Client: An exposed leucine sits on a helix of my target, with acidic side chains close around it. The target is a response regulator from Roseovarius, and I have a 79-residue minibinder for that site.

Target sequence: MNHMPVLIVEDDAVVALDLELAVIDYGLQDVRTCKSVKDADREITLRAPKVAIIDVTMDCGTQSAEVAGRLIQLDCHVILLSNFKEDIRKLPPSLGCCDVIEKPFRDADLRAKLERVSDLGLARATSLDVAPNIEIGTG

Starting binder: SEREAAEAALRRIQNALADLIARREADGREAPEEQQRQDEQMVRILIGAIELFQRLIREGVLVAEASRRTKAYLREMAQ

Computed backbone of the complex, before any changes:
Amino acid sequence: MNHMPVLIVEDDAVVALDLELAVIDYGLQDVRTCKSVKDADREITLRAPKVAIIDVTMDCGTQSAEVAGRLIQLDCHVILLSNFKEDIRKLPPSLGCCDVIEKPFRDADLRAKLERVSDLGLARATSLDVAPNIEIGTG
Amino acid sequence: SEREAAEAALRRIQNALADLIARREADGREAPEEQQRQDEQMVRILIGAIELFQRLIREGVLVAEASRRTKAYLREMAQ
């Protein structure tokens, strides 16, 4: 159902909650949030996510960029949150393929990035709500 | 169910508050004064978010819409 694991790496509790609620509203319920790169590395080792949202401003893009790179190697769809284009310039070139959302952002910006992930769109359709014609699954 | 979704969403807001309080307690006396002030503001915002979400659910607003309004509140207060 909602088996697409999402990892959020964000040290600001309010931003993290905003992201969690937006992802859940999109239809993804398996959401874990880490407030540090170290916790994120541990979580990735325990269970690799399929989608990740990483705020690279939390450590000036140093260790968070390494986490993003690791996730790319694991075929994870990575969305970066940044404050400005200059933050992106300081990131390794290998992260140039990541989706980027500049803060402050709107729900529509995040939703658009989630919709571009084709597996994510399929997962959304299957996780709830393919719920057979909104019928209760009386199987 | 809608009820289960509402409970799950509320729990995430409550968990965010608990996490912030725990971090403040762990860091509090070492944290710079500016950090302590920012954390206090975030505590207020999260308490307000809990109250707003609960009120919307009590008024019969669907969880999806209540979540959207709570997110809007969070963003407005974080400015």

How do they fit together?

Consultant: That leucine is the target's L17, and binder residues I13 and A16 on helix 1 and L74 on helix 3 rest against it. Around them, the binder's R12, R68, K71 and R75 form salt bridges with the target's acids E20, D25, D107 and D18. Every structure and outcome here is computed, and none is confirmed by experiment. Each candidate makes swaps in the binder and is compared with the parent, the best design so far.

Client: What does R75->K on helix 3 do?

Consultant: It is predicted to impair binding. In the parent, R75 pairs with target D18 and D107 and hydrogen-bonds to the backbone of target F105. With lysine, the binder cannot be placed reliably. The charge is unchanged, so arginine's reach and broad hydrogen-bonding tip probably matter. R75 stays.

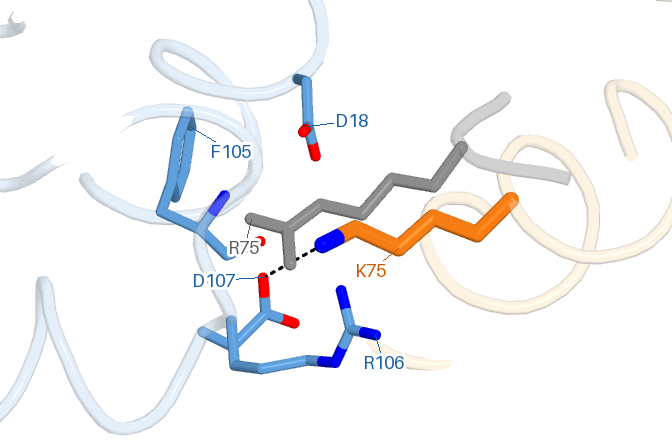
R75->K near target D18, F105 and D107, with the old side chain gray, the new one orange and target residues blue. Dashes in these pictures mark polar contacts in a single prediction; the text goes by what most predictions agree on, which may be fewer bonds.

Client: And S67->R, on the same helix?

Consultant: Computed binding goes up sharply. Serine only grazes target L21, whereas arginine lies along L21 and I24 and forms a salt bridge with target D25. That acid also gains binder K71 as a partner and loses binder R68. Arginine seems to suit this spot by offering a greasy stem to the hydrophobic residues and a charge to the acid. This candidate becomes the parent.

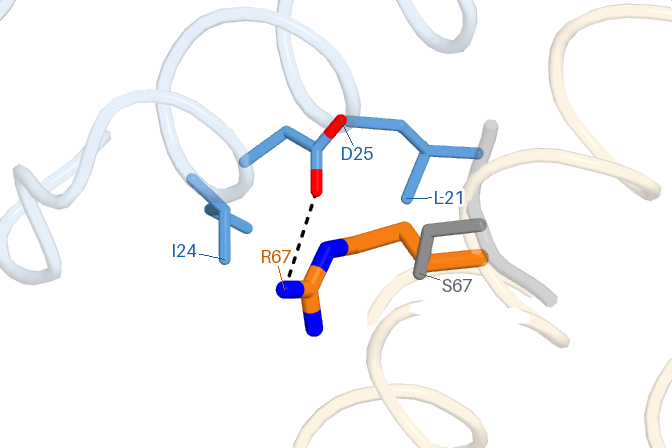
S67->R with target L21, I24 and D25.

Client: What about L74->A, also on helix 3?

Consultant: That candidate is predicted to bind far worse. Leucine covers target V14, L17 and D18, while alanine hardly reaches V14. Binder K71 also loses its bridge to target D25. The short side chain probably leaves a hollow in the middle of the interface, and L74 is kept.

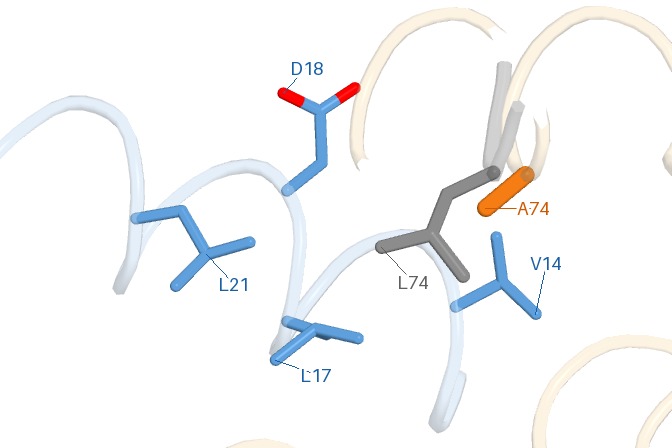
L74->A with target V14, L17, D18 and L21.

Client: Suppose V43->L on helix 2 comes together with R67->S.

Consultant: Predicted affinity decreases greatly, and the parent stands. No dependable binding arrangement emerges. Serine cannot supply arginine's contacts with target L21, I24 and D25. Binder V43 has no consistent contact with the target, though a larger residue there might disturb the binder's own packing. This pair does not separate the two effects.

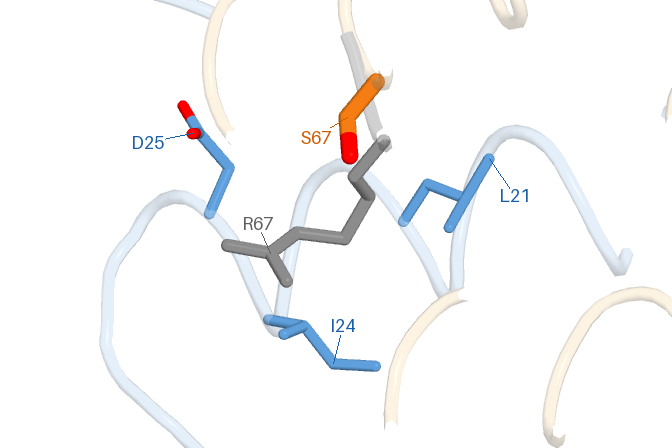
R67->S with target L21, I24 and D25.

Client: How does A16->I on helix 1 fare?

Consultant: Computed binding goes down, so alanine stays. It touches target L17, and isoleucine keeps that contact while adding target A13. Binder L46 also comes against L17. The added contacts do not explain the loss, although the space may be tight for a branched side chain.

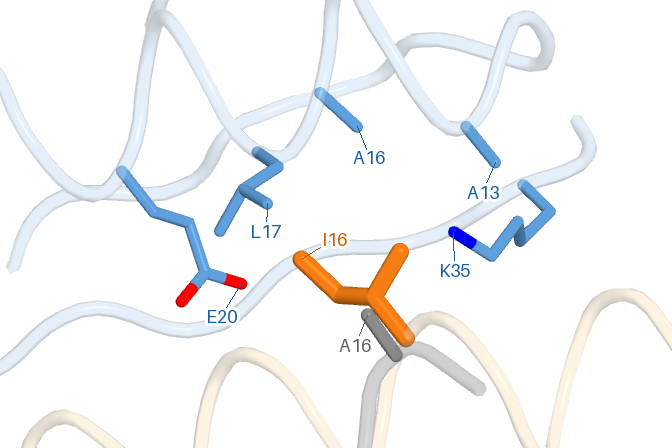
Binder A16->I with the target's A13, A16, L17 and E20.

Client: What happens with R23->Y on helix 1 plus M42->S on helix 2?

Consultant: Together they are predicted to improve binding, and both pass into the parent. Arginine only skims target D11, while tyrosine rests on target K35. Serine gives up most of methionine's contact with target D12, A13 and V14. Meanwhile binder D39 replaces binder D19 as the salt-bridge partner of K35. A better fit around that lysine may be the reason, but neither swap can be credited alone.

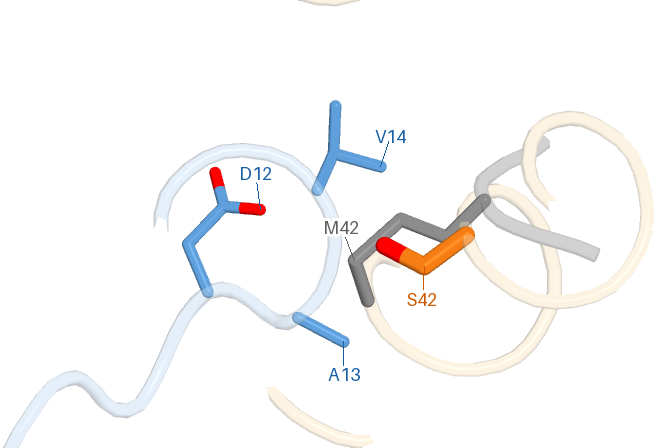
M42->S with target D12, A13 and V14.

Client: And L46->S on helix 2?

Consultant: It is predicted to impair binding severely. Leucine sits against target L17, and with serine the binder's placement becomes uncertain. A small polar group is probably a poor cover for that hydrophobic surface. The parent keeps L46.

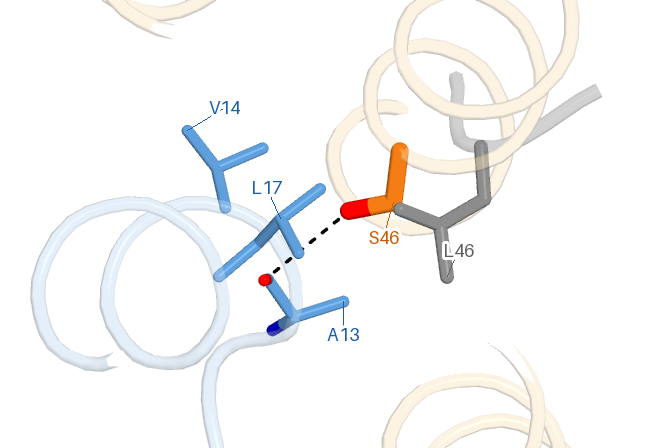
L46->S with target A13, V14 and L17.

Client: What of S42->I combined with R75->H?

Consultant: This candidate is predicted to bind much worse and is set aside. Isoleucine makes fuller contact with target V14 than serine does. Histidine hydrogen-bonds to target D18 and the F105 backbone, but arginine's salt bridges to D18 and D107 are gone, as is the one from binder D39 to target K35. Losing the charge at 75 is a plausible cause, though the swaps are not separated.

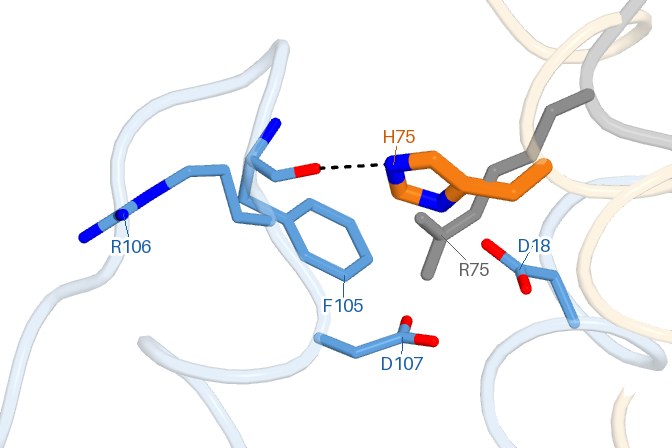
R75->H with target D18, F105 and D107.

Client: How about A16->Y with R75->Y?

Consultant: Computed binding goes down steeply, so neither is kept. Binder Y16 reaches beyond target L17 to the target's A13, A16 and T33. Binder Y75 lies against target V14, V15 and D18 and hydrogen-bonds to D18, but forms no salt bridge. The binder also shifts on the target. Crowding at 16, lost charge at 75 or both could be responsible.

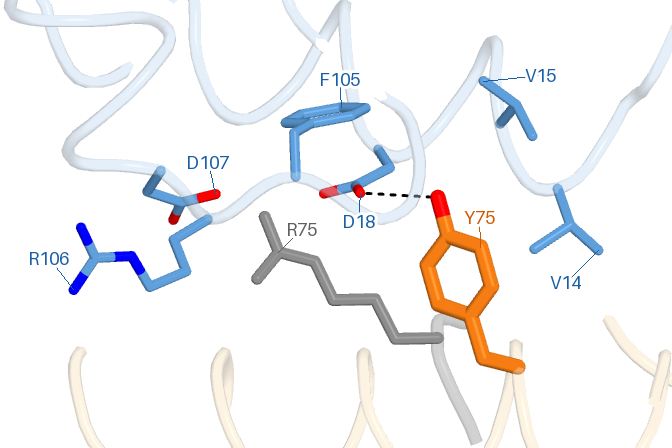
R75->Y with target V14, V15, D18 and D107.

Client: What does K71->R on helix 3 give?

Consultant: Predicted affinity increases, and this becomes the parent. Lysine already bridges target D18 and D107 and touches L21. Arginine keeps all of that, adding a hydrogen bond to the D18 backbone and contact with target A22. Binder R68 also regains its bridge to target D25. With the charge unchanged, the gain probably comes from arginine's wider tip serving more partners.

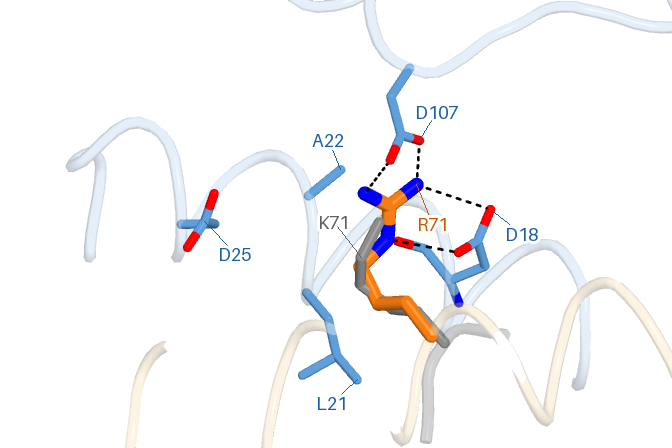
K71->R with target D18, L21, A22 and D107.

Client: And L74->M?

Consultant: Computed binding is about the same. Methionine covers target V14, L17 and D18 just as leucine does, which suggests that a flexible hydrophobic chain of similar size will serve. Binder R67 loses contact with target I24, and binder R68 its bridge to D25, at no evident cost. The parent retains leucine.

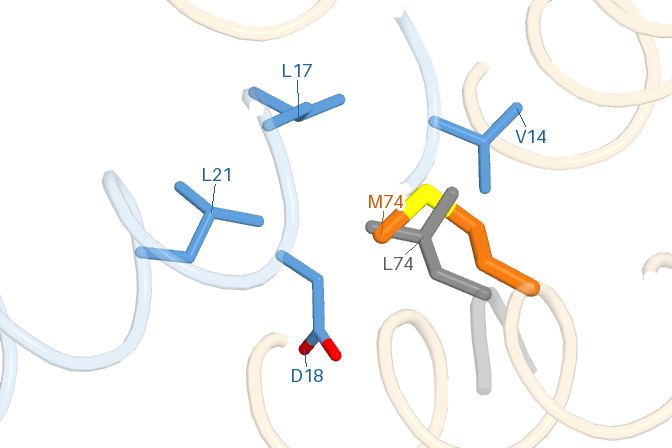
L74->M with target V14, L17, D18 and L21.

Client: What follows from R68->N on helix 3?

Consultant: Predicted affinity hardly moves, and R68 remains. Arginine's salt bridge to target D25 gives way to a glancing contact from asparagine. Binder R67 also pairs with that acid, which may make the bridge from 68 dispensable.

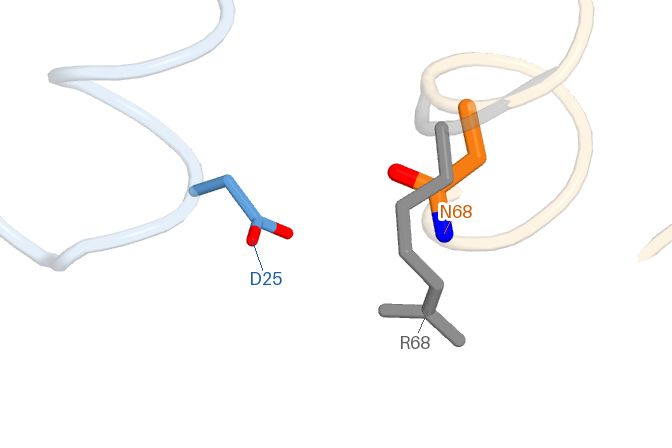
R68->N with target D25.

Client: How does R67->I compare?

Consultant: It is predicted to bind about as well as the parent, which stays. Isoleucine keeps contact with target L21 but gives up I24 and D25. Elsewhere, binder I13 comes against target L21, R68 against D25 and R12 against E20. Those contacts may compensate, so this parent does not appear to need a charge at 67.

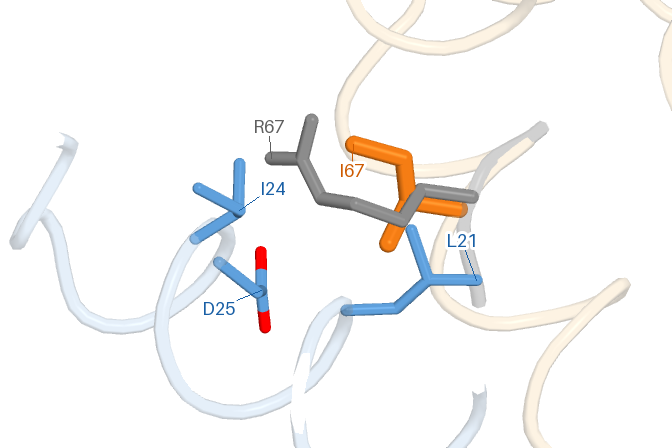
R67->I with target L21, I24 and D25.

Client: Suppose D39->A on helix 2 is paired with R71->L.

Consultant: Predicted affinity decreases sharply, and neither swap is carried forward. The complex has no trustworthy arrangement. Alanine cannot reproduce the salt bridge from binder D39 to target K35, and leucine cannot reproduce those from R71 to target D18 and D107. Lost charge pairing is the likely cause, but each position's share is unknown.

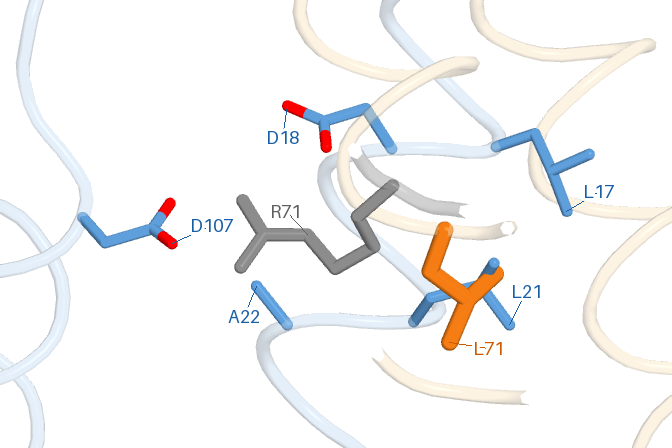
R71->L, with the variant laid onto the parent's pose, beside target D18, L21, A22 and D107.

Client: What about the binder's Q35->I, on helix 2?

Consultant: Computed binding is essentially unchanged. Glutamine only brushes the target's K35, and isoleucine makes no lasting contact, so the position seems too peripheral to matter much. Binder R68 loses its bridge to target D25, again without a penalty. Glutamine stays.

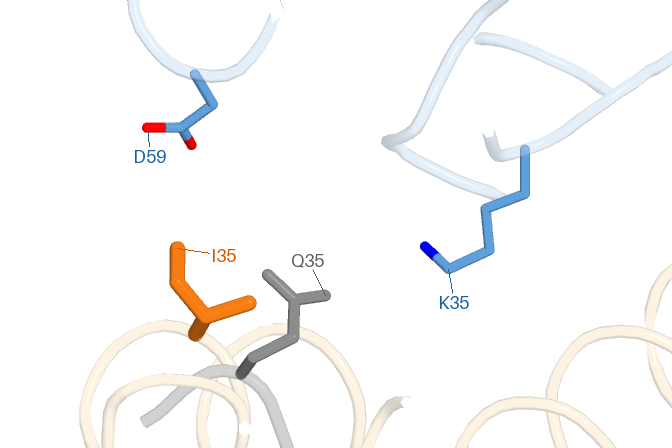
Binder Q35->I with target K35 and D59.

Client: And L74->Y?

Consultant: The swap is predicted to impair binding and is not kept. Tyrosine retains leucine's contacts with target V14, L17 and D18, adds L21 and hydrogen-bonds to D18. However, binder R67 stops lying against target L21, I24 and D25. The ring may be too bulky for a space that suits leucine or methionine and that alanine underfills.

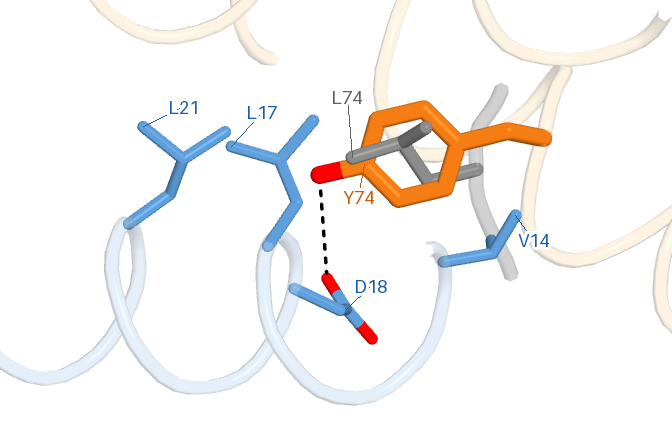
L74->Y with target V14, L17, D18 and L21.

Client: Where does L46->N come out?

Consultant: It is predicted to bind far worse, so leucine remains. Asparagine still touches target L17, but binder A16 no longer does. Since asparagine is close to leucine in size, this and the serine result suggest that the position needs hydrophobic character as well as reach.

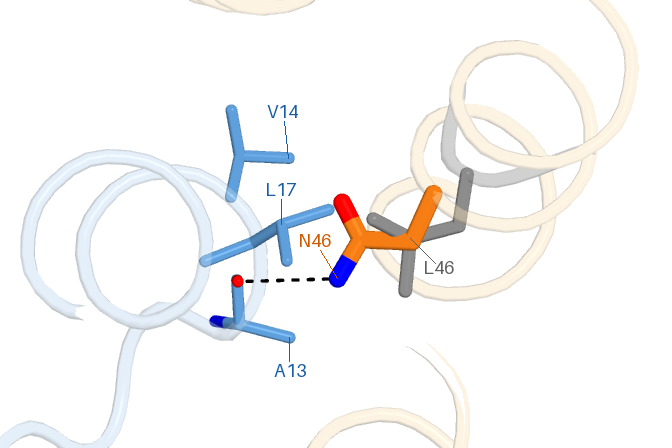
L46->N with target A13, V14 and L17.

Client: What does R67->S do by itself?

Consultant: Predicted affinity stays about level, and the parent keeps arginine. Serine scarcely reaches target L21 and loses I24 and D25, while binder R75 gains contact with target F105. Those contacts don't explain why reversing a large earlier gain costs so little. The swaps adopted since may make the interface less dependent on 67. The earlier pairing with V43->L has a different parent, so its loss cannot simply be assigned to V43->L.

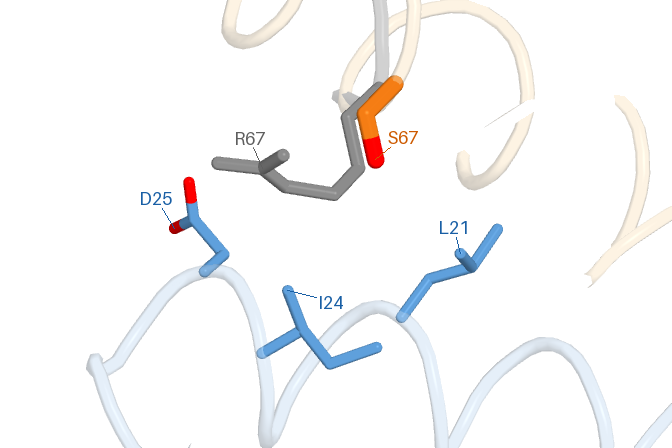
R67->S with target L21, I24 and D25.

Client: And L46->P?

Consultant: Computed binding goes down a long way, and the parent is unchanged. Leucine rests on target L17, whereas the proline candidate finds no convincing placement. Like serine and asparagine, proline removes leucine's long hydrophobic side chain, and it may also distort helix 2 because it cannot donate a backbone hydrogen bond.

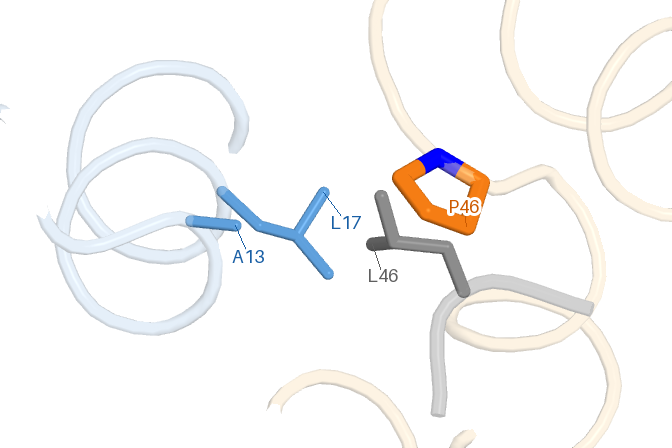
L46->P with target A13 and L17.

Client: Which design is best overall?

Consultant: The one carrying R23->Y, M42->S, S67->R and K71->R. It is predicted to bind far better than the start, and its interface is modelled with confidence.

Final binder: SEREAAEAALRRIQNALADLIAYREADGREAPEEQQRQDEQSVRILIGAIELFQRLIREGVLVAEARRRTRAYLREMAQ

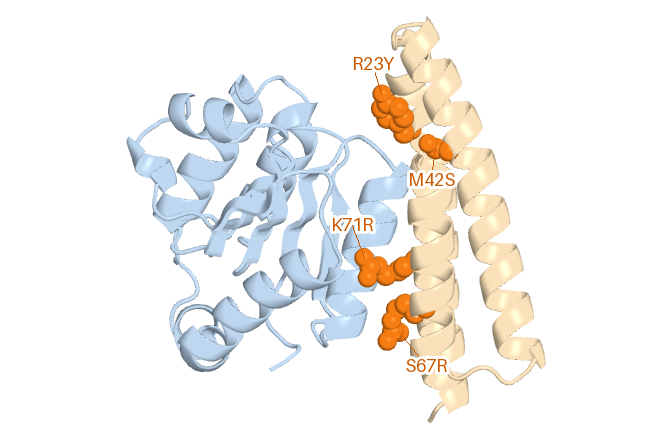
The whole final complex, with the target pale blue, the binder pale orange and side chains that differ from the start as orange spheres.

Client: So what does this target want from a binder?

Consultant: The predictions favor a fitted hydrophobic cover over target L17 and V14, supplied by binder I13, A16, I45, L46 and L74. They prefer leucine at 46, leucine or methionine at 74, and a small residue at 16. Beside that cover, they favor arginine at both 71 and 75, facing target D18 and D107, with lysine predicted to bind worse in either place.

At the rim, binder R12 pairs with target E20, and binder Y23 and D39 meet target K35, though none is tested alone. Arginine at 67 greatly helps computed binding in the starting design, yet in the final one, positions 67 and 68 each tolerate a swap, as does 35. The predictions argue against polar residues or proline at 46, alanine or tyrosine at 74 and added bulk at 16. Candidates that remove the positive charge at 71 or 75, each alongside another swap, are predicted to bind far worse, so those charges are best preserved.